# An antibody Fv against the helical surface of a YlbF family regulator

The antibody covers a helical surface on the YlbF family regulator of *Bellilinea caldifistulae*. Leucines and other nonpolar side chains lie there alongside tyrosines, glutamines, acidic residues and arginines.

Target sequence: MDNPILQNDTPQTNVNFLSEALQNLIDHLTHSEAFIRFRNAEQALMNDSTALDLLNQLARLQQTLKTQQRNNQPTEETLGHLRQLQLQVAEHPLIQDYEYSRETYIALIRQVNQQISQLIRLDFAALTRR

Starting Fv: VH: EVQLVQSGGDLVQPGGSLRLSCAVSGFTISKARMTWVRQAPGRGLEWVSLIRIKGQTAYADSVKGRFTISRDNSKNTLYLQMNSLRVEDTAVYYCARSVVLSIIRFTLLYWGQGTLVTVSS VL: DIQMTQSPSALSASVGDRVTITCQASQDIGDELNWYQQKPGKAPKLLIYDADSLETGVPSRFSGGGSGTDFTFTISSLQPEDIATYYCHQKFSVPHTFGQGTKVELK

A model of the two together, with the target as the first chain:
Amino acid sequence: MDNPILQNDTPQTNVNFLSEALQNLIDHLTHSEAFIRFRNAEQALMNDSTALDLLNQLARLQQTLKTQQRNNQPTEETLGHLRQLQLQVAEHPLIQDYEYSRETYIALIRQVNQQISQLIRLDFAALTRR
Amino acid sequence: EVQLVQSGGDLVQPGGSLRLSCAVSGFTISKARMTWVRQAPGRGLEWVSLIRIKGQTAYADSVKGRFTISRDNSKNTLYLQMNSLRVEDTAVYYCARSVVLSIIRFTLLYWGQGTLVTVSS
Amino acid sequence: DIQMTQSPSALSASVGDRVTITCQASQDIGDELNWYQQKPGKAPKLLIYDADSLETGVPSRFSGGGSGTDFTFTISSLQPEDIATYYCHQKFSVPHTFGQGTKVELK
């Protein structure tokens, strides 16, 4: 950037340019449709008491099963309940929305990482001179 | 009890079409994330396609544009429509259902028995 | 696509031996990796999920480890019923790719 505030003749000036560029990238990522959909899906999930109760039940049953296994106790009934709960959790609409939006966001992040890798290879000498 | 029962495998010529079926019980297909995985004779497993509860689909590049995953909720059945078949599509095809085993992550847990599709002249 | 590379592609071992199989992802997948066992003519069976979590009903001689790009699968004491092909499978990003498989045979 040819902004006088950001340019002087020290290594600190190069760090300031990189920090500004990184912030601009983060701003574009956090304003992207993929990010917004993912954060909205996460927020909807976190605000839904039914979905959270299913996830809490899942965690409790898993702990119960681990305790039964450690103590050599019968596990068949707990396992049966765990399997039914796992199916219910997978069916939940907000959990499905969370997974899909996360998948599209991960695809965007992978694309950005690929672009950064290409640009760093192309501009490596320029980045290291300043 | 969760069961996935497959049918529709056949011998077909290159360029032909075939529809595979996976009839499910113990759950409602419209509320399930379903996947097709194939295995060529003597080869490893290859992910083919999935369909999410809301109907979003994804396909392997090798089948995109030729294969269509779908479901019929009234019959509780998953389908794989395979068009423009090639010799390389010869494989045992498995349907599978994902579940959430811990945290919000989907894992293929329930599998059908597999059905053979042979594509040859 | 995320490439999953297993090593070795085949091995022979005796009953009681420790068997180790590795899986390398072409990029960081966190711990979103599963291990499947497949016997001839049968569908795959889940053994390990999320890199190191043992599926219920699976014998404790099976274990998994690793994160990021490097993962291991171990059978602490090989039994005759463990003769099978083992696959790693990433679920981090579509397409959800499998490793090429590792065939385990009795010596």

HC and LC mark residues of the antibody's heavy and light chains, and unprefixed residues belong to the target. Numbering is sequential along each chain. All structures and effects on binding come from computational prediction, not measurement. Each round alters the template, the best design up to that point.

## 1. LC V94S

With LC V94S in CDR-L3, predicted binding is about the same. The valine rests against E103, whereas the serine hydrogen bonds to it. One modest contact seems to compensate for the other, and the starting design remains the template.

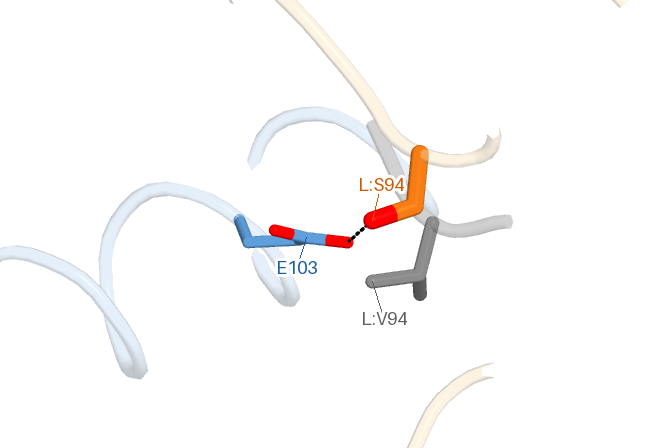
LC V94S beside target E103, with the old side chain in gray, the new one in orange and the target in blue. In every panel, a dashed line is a polar contact in that particular model; a bond that most other predictions lack is treated as absent in the text.

## 2. HC F106V and LC F92W

The Fv carrying HC F106V and LC F92W is predicted to bind far more weakly, so both are dropped. In the template, HC F106 of CDR-H3 lies across A90, I95, Q96 and E99, while LC F92 of CDR-L3 meets I106. The variant cannot be placed reliably on the target. Valine may be too small to replace the ring, or tryptophan too bulky for its site.

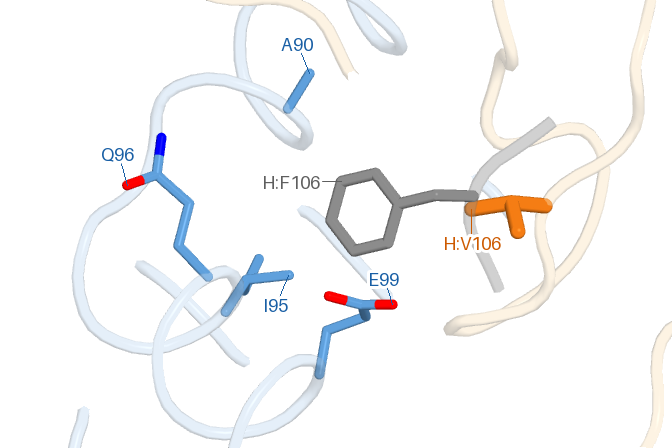
HC F106V with target A90, I95, Q96 and E99.

## 3. HC R52Y and LC E55F

Pairing HC R52Y with LC E55F sends computed binding sharply down, and the template stands. HC R52 in CDR-H2 forms a salt bridge with E99 and leans on Y100, and LC E55 in CDR-L2 forms a salt bridge with R83. Neutral aromatic rings cannot supply these charge pairs, which may explain why no dependable binding arrangement emerges.

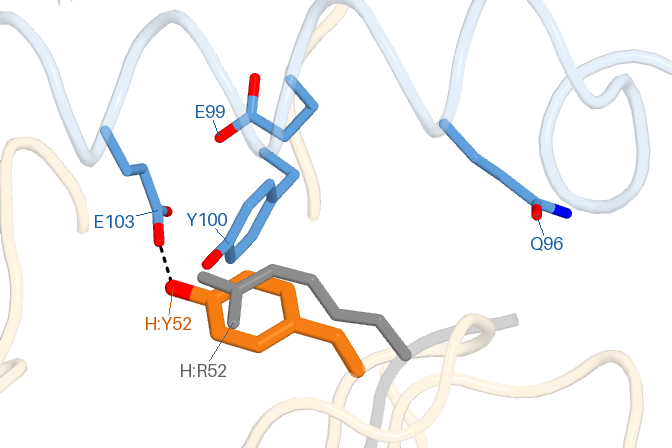
HC R52Y with target Q96, E99, Y100 and E103.

## 4. HC R33K and HC S102K

After HC R33K and HC S102K, the Fv is predicted to bind better, and both lysines enter the template. HC K33 in CDR-H1 keeps the salt bridge that arginine makes to E99. HC K102 in CDR-H3, like the serine, only grazes L58 and Q62. These similar contacts do not explain the gain, and neither substitution can be credited alone.

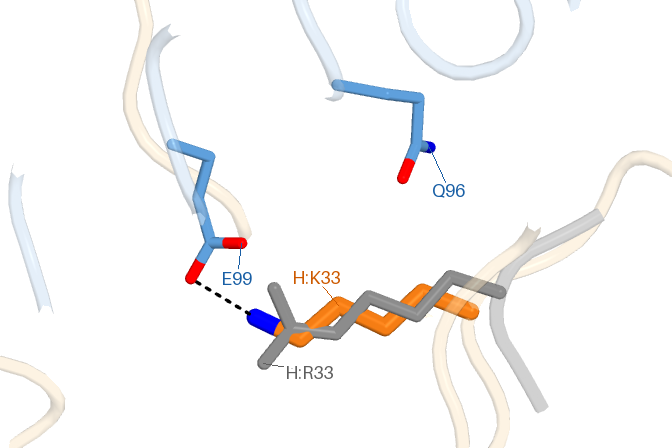
HC R33K with target Q96 and E99.

## 5. HC G26E and HC R52S

Predicted binding is weaker with HC G26E and HC R52S, and neither is kept. HC position 26 makes no lasting target contact with either residue. HC R52, which in this template pairs with both E99 and E103 and covers Y100, gives way to a serine that merely brushes Q96.

The HC I53 backbone gains a hydrogen bond to Q96, but HC R97 loses its packing against L87 and LC S93 lets go of R110. The missing arginine is the likelier cause, though this round does not isolate it.

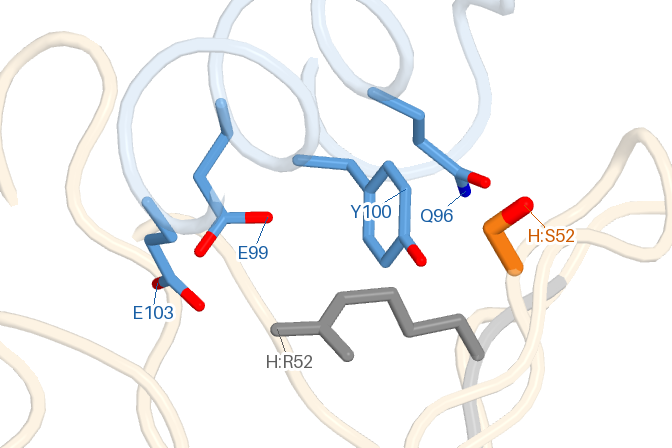
HC R52S with target Q96, E99, Y100 and E103.

## 6. LC E32Y

Computed binding goes up with LC E32Y in CDR-L1, and the template takes the tyrosine. A salt bridge to R102 is replaced by packing against the same arginine. The LC F92 backbone also gains a hydrogen bond to R102, while LC V94 stops packing against E103.

An aromatic ring offers a broad surface for an arginine to lie on and is less costly to remove from water than a carboxylate. That may be why it outdoes the opposite charge here.

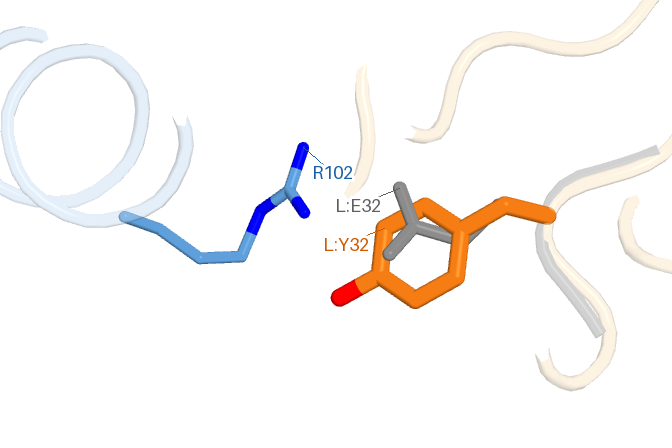
LC E32Y with target R102.

## 7. HC R52G and LC T56S

Together, HC R52G and LC T56S give an Fv predicted to bind far worse, leaving the template unchanged. Glycine gives up the arginine's contacts with E99, Y100 and E103. In CDR-L2, LC T56 nestles against L65 and L79, whereas serine, a methyl group smaller, only skims L79 and R83. A backbone hydrogen bond appears between HC I53 and Q96, and one between LC V94 and E103 disappears. Either substitution could contribute to the decline.

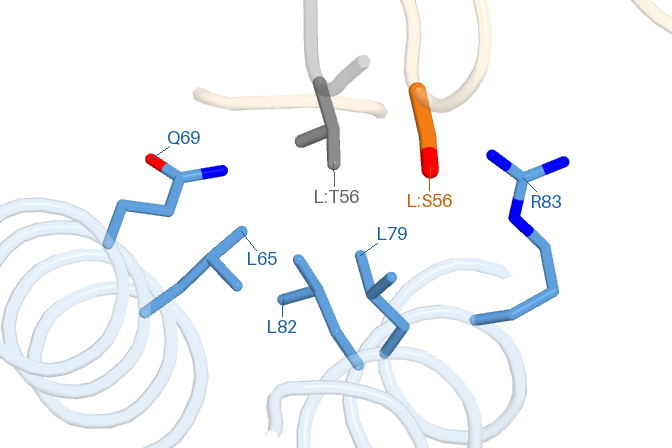
LC T56S with target L65, Q69, L79, L82 and R83.

## 8. HC R52T

On its own, HC R52T makes predicted binding weaker and is not adopted. Threonine still touches Y100 but cannot form the salt bridges to E99 and E103. Nearby, HC K33 now pairs with E103, HC L50 meets Y100 and HC I53 meets P93, while hydrogen bonds from LC S93 to R110 and from LC V94 to E103 are lost. The new contacts apparently cannot make up for a long cation at this position.

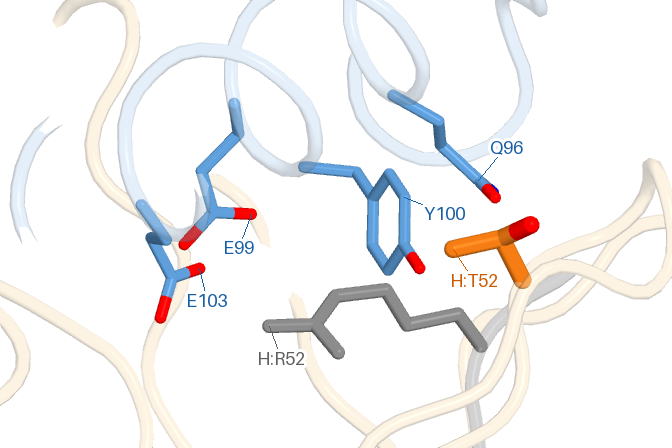
HC R52T with target Q96, E99, Y100 and E103.

## 9. HC I104T and HC L109R

The CDR-H3 substitutions HC I104T and HC L109R bring computed binding down, and both are set aside. HC I104 sits among L45, L55 and Y98. Threonine exchanges L45 for I95 and brings a hydroxyl into largely nonpolar surroundings.

HC L109 has only marginal contact with R83 and Q86. Arginine there hydrogen bonds to Q86 but puts positive charge near R83, whose salt bridge with LC E55 is lost. A poorer hydrophobic fit and charge repulsion are both plausible costs.

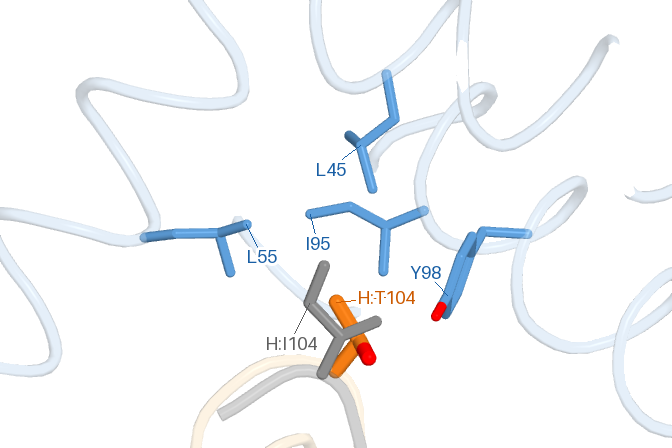
HC I104T with target L45, L55, I95 and Y98.

## 10. HC R97P and HC V100T

With HC R97P and HC V100T in CDR-H3, the Fv is predicted to bind much more weakly, so the template is retained. HC R97 lightly touches L87, A90 and E91, and HC V100 rests on V89 and A90. The variant sits differently on the target, with the proline making no stable contact and the threonine just reaching E99. Proline may distort the base of the loop, and threonine may suit the nonpolar patch poorly.

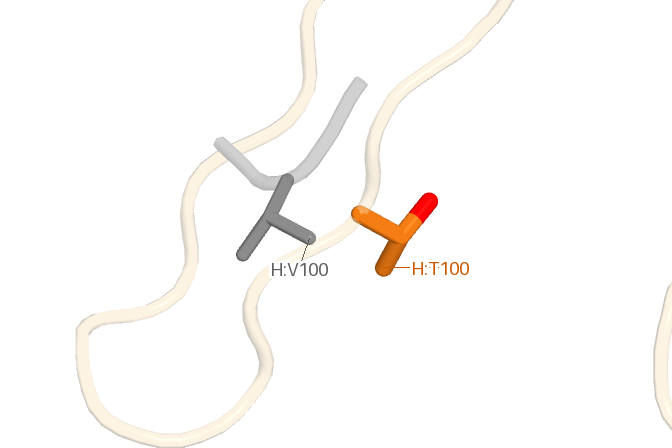
HC V100T, with the old binder superimposed on the new pose and no target residue near enough to draw.

## 11. HC V99S and HC L101T

Predicted binding is far weaker after HC V99S and HC L101T, and neither goes forward. In the template's CDR-H3, HC V99 lies against Q86 and L87, while HC L101 contacts Q86 and hydrogen bonds to Q62 through its backbone. The variant yields no trustworthy model of the complex. Smaller, more polar side chains probably remove surface that helps seat the loop.

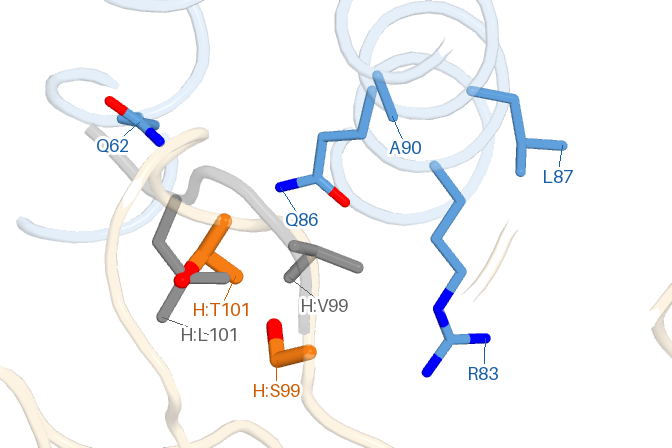
HC L101T and HC V99S with target Q62, R83, Q86, L87 and A90.

## 12. HC R52N

The single substitution HC R52N drives computed binding steeply down, and the template keeps arginine. Asparagine forfeits the salt bridges to E99 and E103 and scarcely reaches Q96 and Y100. Neighbouring CDR-H2 residues gain contacts with Q96, D97 and Y100, but HC V99 parts from Q86, and LC hydrogen bonds to E103 and R110 are lost.

Every replacement tried for HC R52 removes its positive charge, a likely shared handicap. The contacts do not clearly explain why the penalties differ in size.

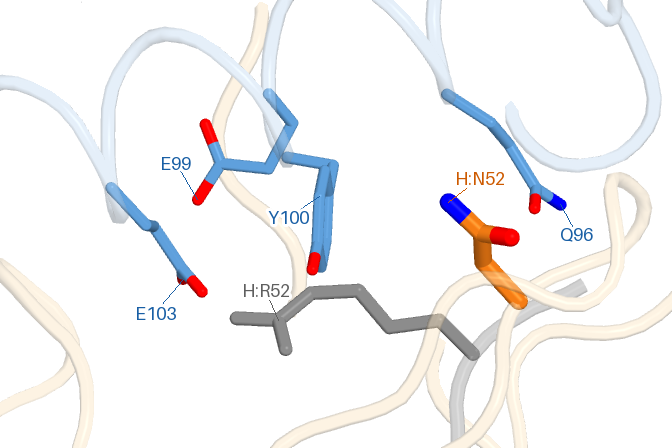
HC R52N with target Q96, E99, Y100 and E103.

## 13. HC V99P

The HC V99P variant is predicted to bind far worse and is discarded. Valine lies against Q86 and L87, but with proline the Fv finds no convincing placement. Proline restricts the backbone and lacks an amide hydrogen, so it may reshape CDR-H3. Loss of the valine's fit would be consistent with both this result and round 11.

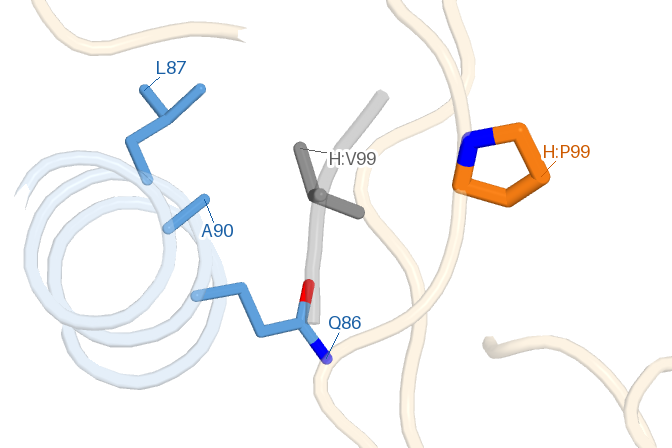
HC V99P superimposed on the earlier design's pose, with target Q86, L87 and A90.

## 14. HC I53G and HC S98A

Given HC I53G in CDR-H2 and HC S98A in CDR-H3, the Fv is predicted to bind more tightly, and both join the template. Glycine retains little of the isoleucine's contact with Q96, and alanine, like serine, hardly touches A90.

The gains lie elsewhere: the HC K31 backbone hydrogen bonds to Q96, HC R52 settles against E99, and HC K54 meets P93. Meanwhile HC L101 loses its packing with Q86, as does HC F106 with Q96. Removing a bulky side chain may let the neighbouring residues approach more closely, but the two substitutions are not tested separately.

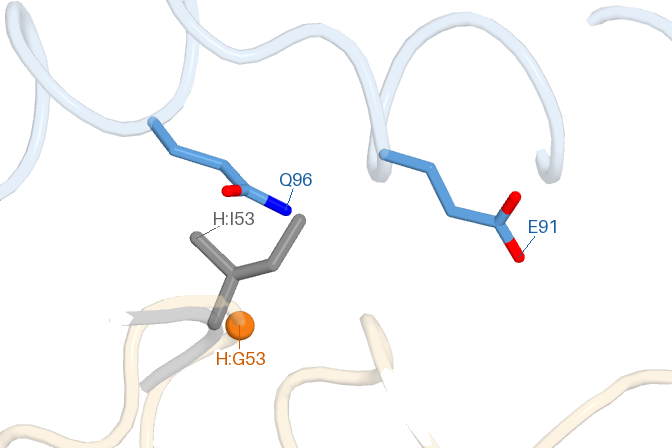
HC I53G with target E91 and Q96.

## The final design

The best design overall carries HC R33K, HC I53G, HC S98A, HC S102K and LC E32Y. It is predicted to bind far better than the starting Fv, and its interface is modelled with confidence.

Final Fv: VH: EVQLVQSGGDLVQPGGSLRLSCAVSGFTISKAKMTWVRQAPGRGLEWVSLIRGKGQTAYADSVKGRFTISRDNSKNTLYLQMNSLRVEDTAVYYCARAVVLKIIRFTLLYWGQGTLVTVSS VL: DIQMTQSPSALSASVGDRVTITCQASQDIGDYLNWYQQKPGKAPKLLIYDADSLETGVPSRFSGGGSGTDFTFTISSLQPEDIATYYCHQKFSVPHTFGQGTKVELK

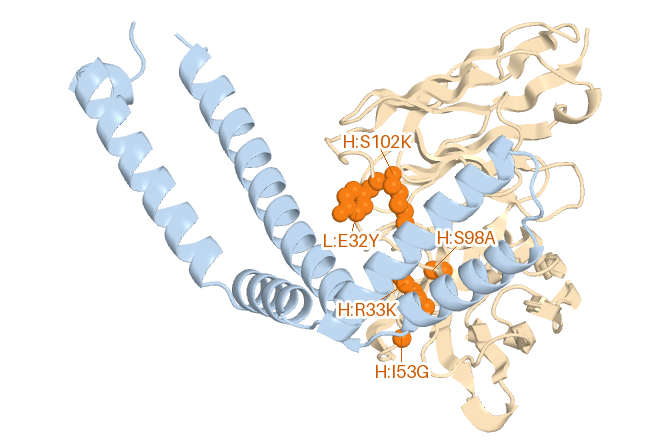
The whole final complex, with the target in pale blue, the binder in pale orange and the side chains that differ from the start as orange spheres.

## What this target wants from a binder

The predictions favor long, positively charged side chains facing the target's acidic residues. The clearest case is HC R52, which pairs with E99 and E103 while lying against Y100. In the final model, HC K33 also pairs with E99, HC K54 with D97 and HC R97 with E91.

On the nonpolar patches, they favor a hydrophobic CDR-H3: HC V99 by L87, HC V100 on V89 and A90, HC I104 among L45, L55 and Y98, and the HC F106 ring over A90 and I95. Most of this evidence comes from paired substitutions, as does the preference for small residues at HC 53 and 98 and for lysines at HC 33 and 102.

The target's arginines take different partners. R102 is predicted to prefer tyrosine to glutamate at LC 32, whereas R83 keeps its salt bridge with LC E55, and R110 hydrogen bonds to polar LC groups.

The computed outcomes argue against removing the charge at HC 52, shrinking the hydrophobic CDR-H3 side chains or making them polar, and placing proline early in that loop. More tentatively, they discourage putting a positive charge beside R83.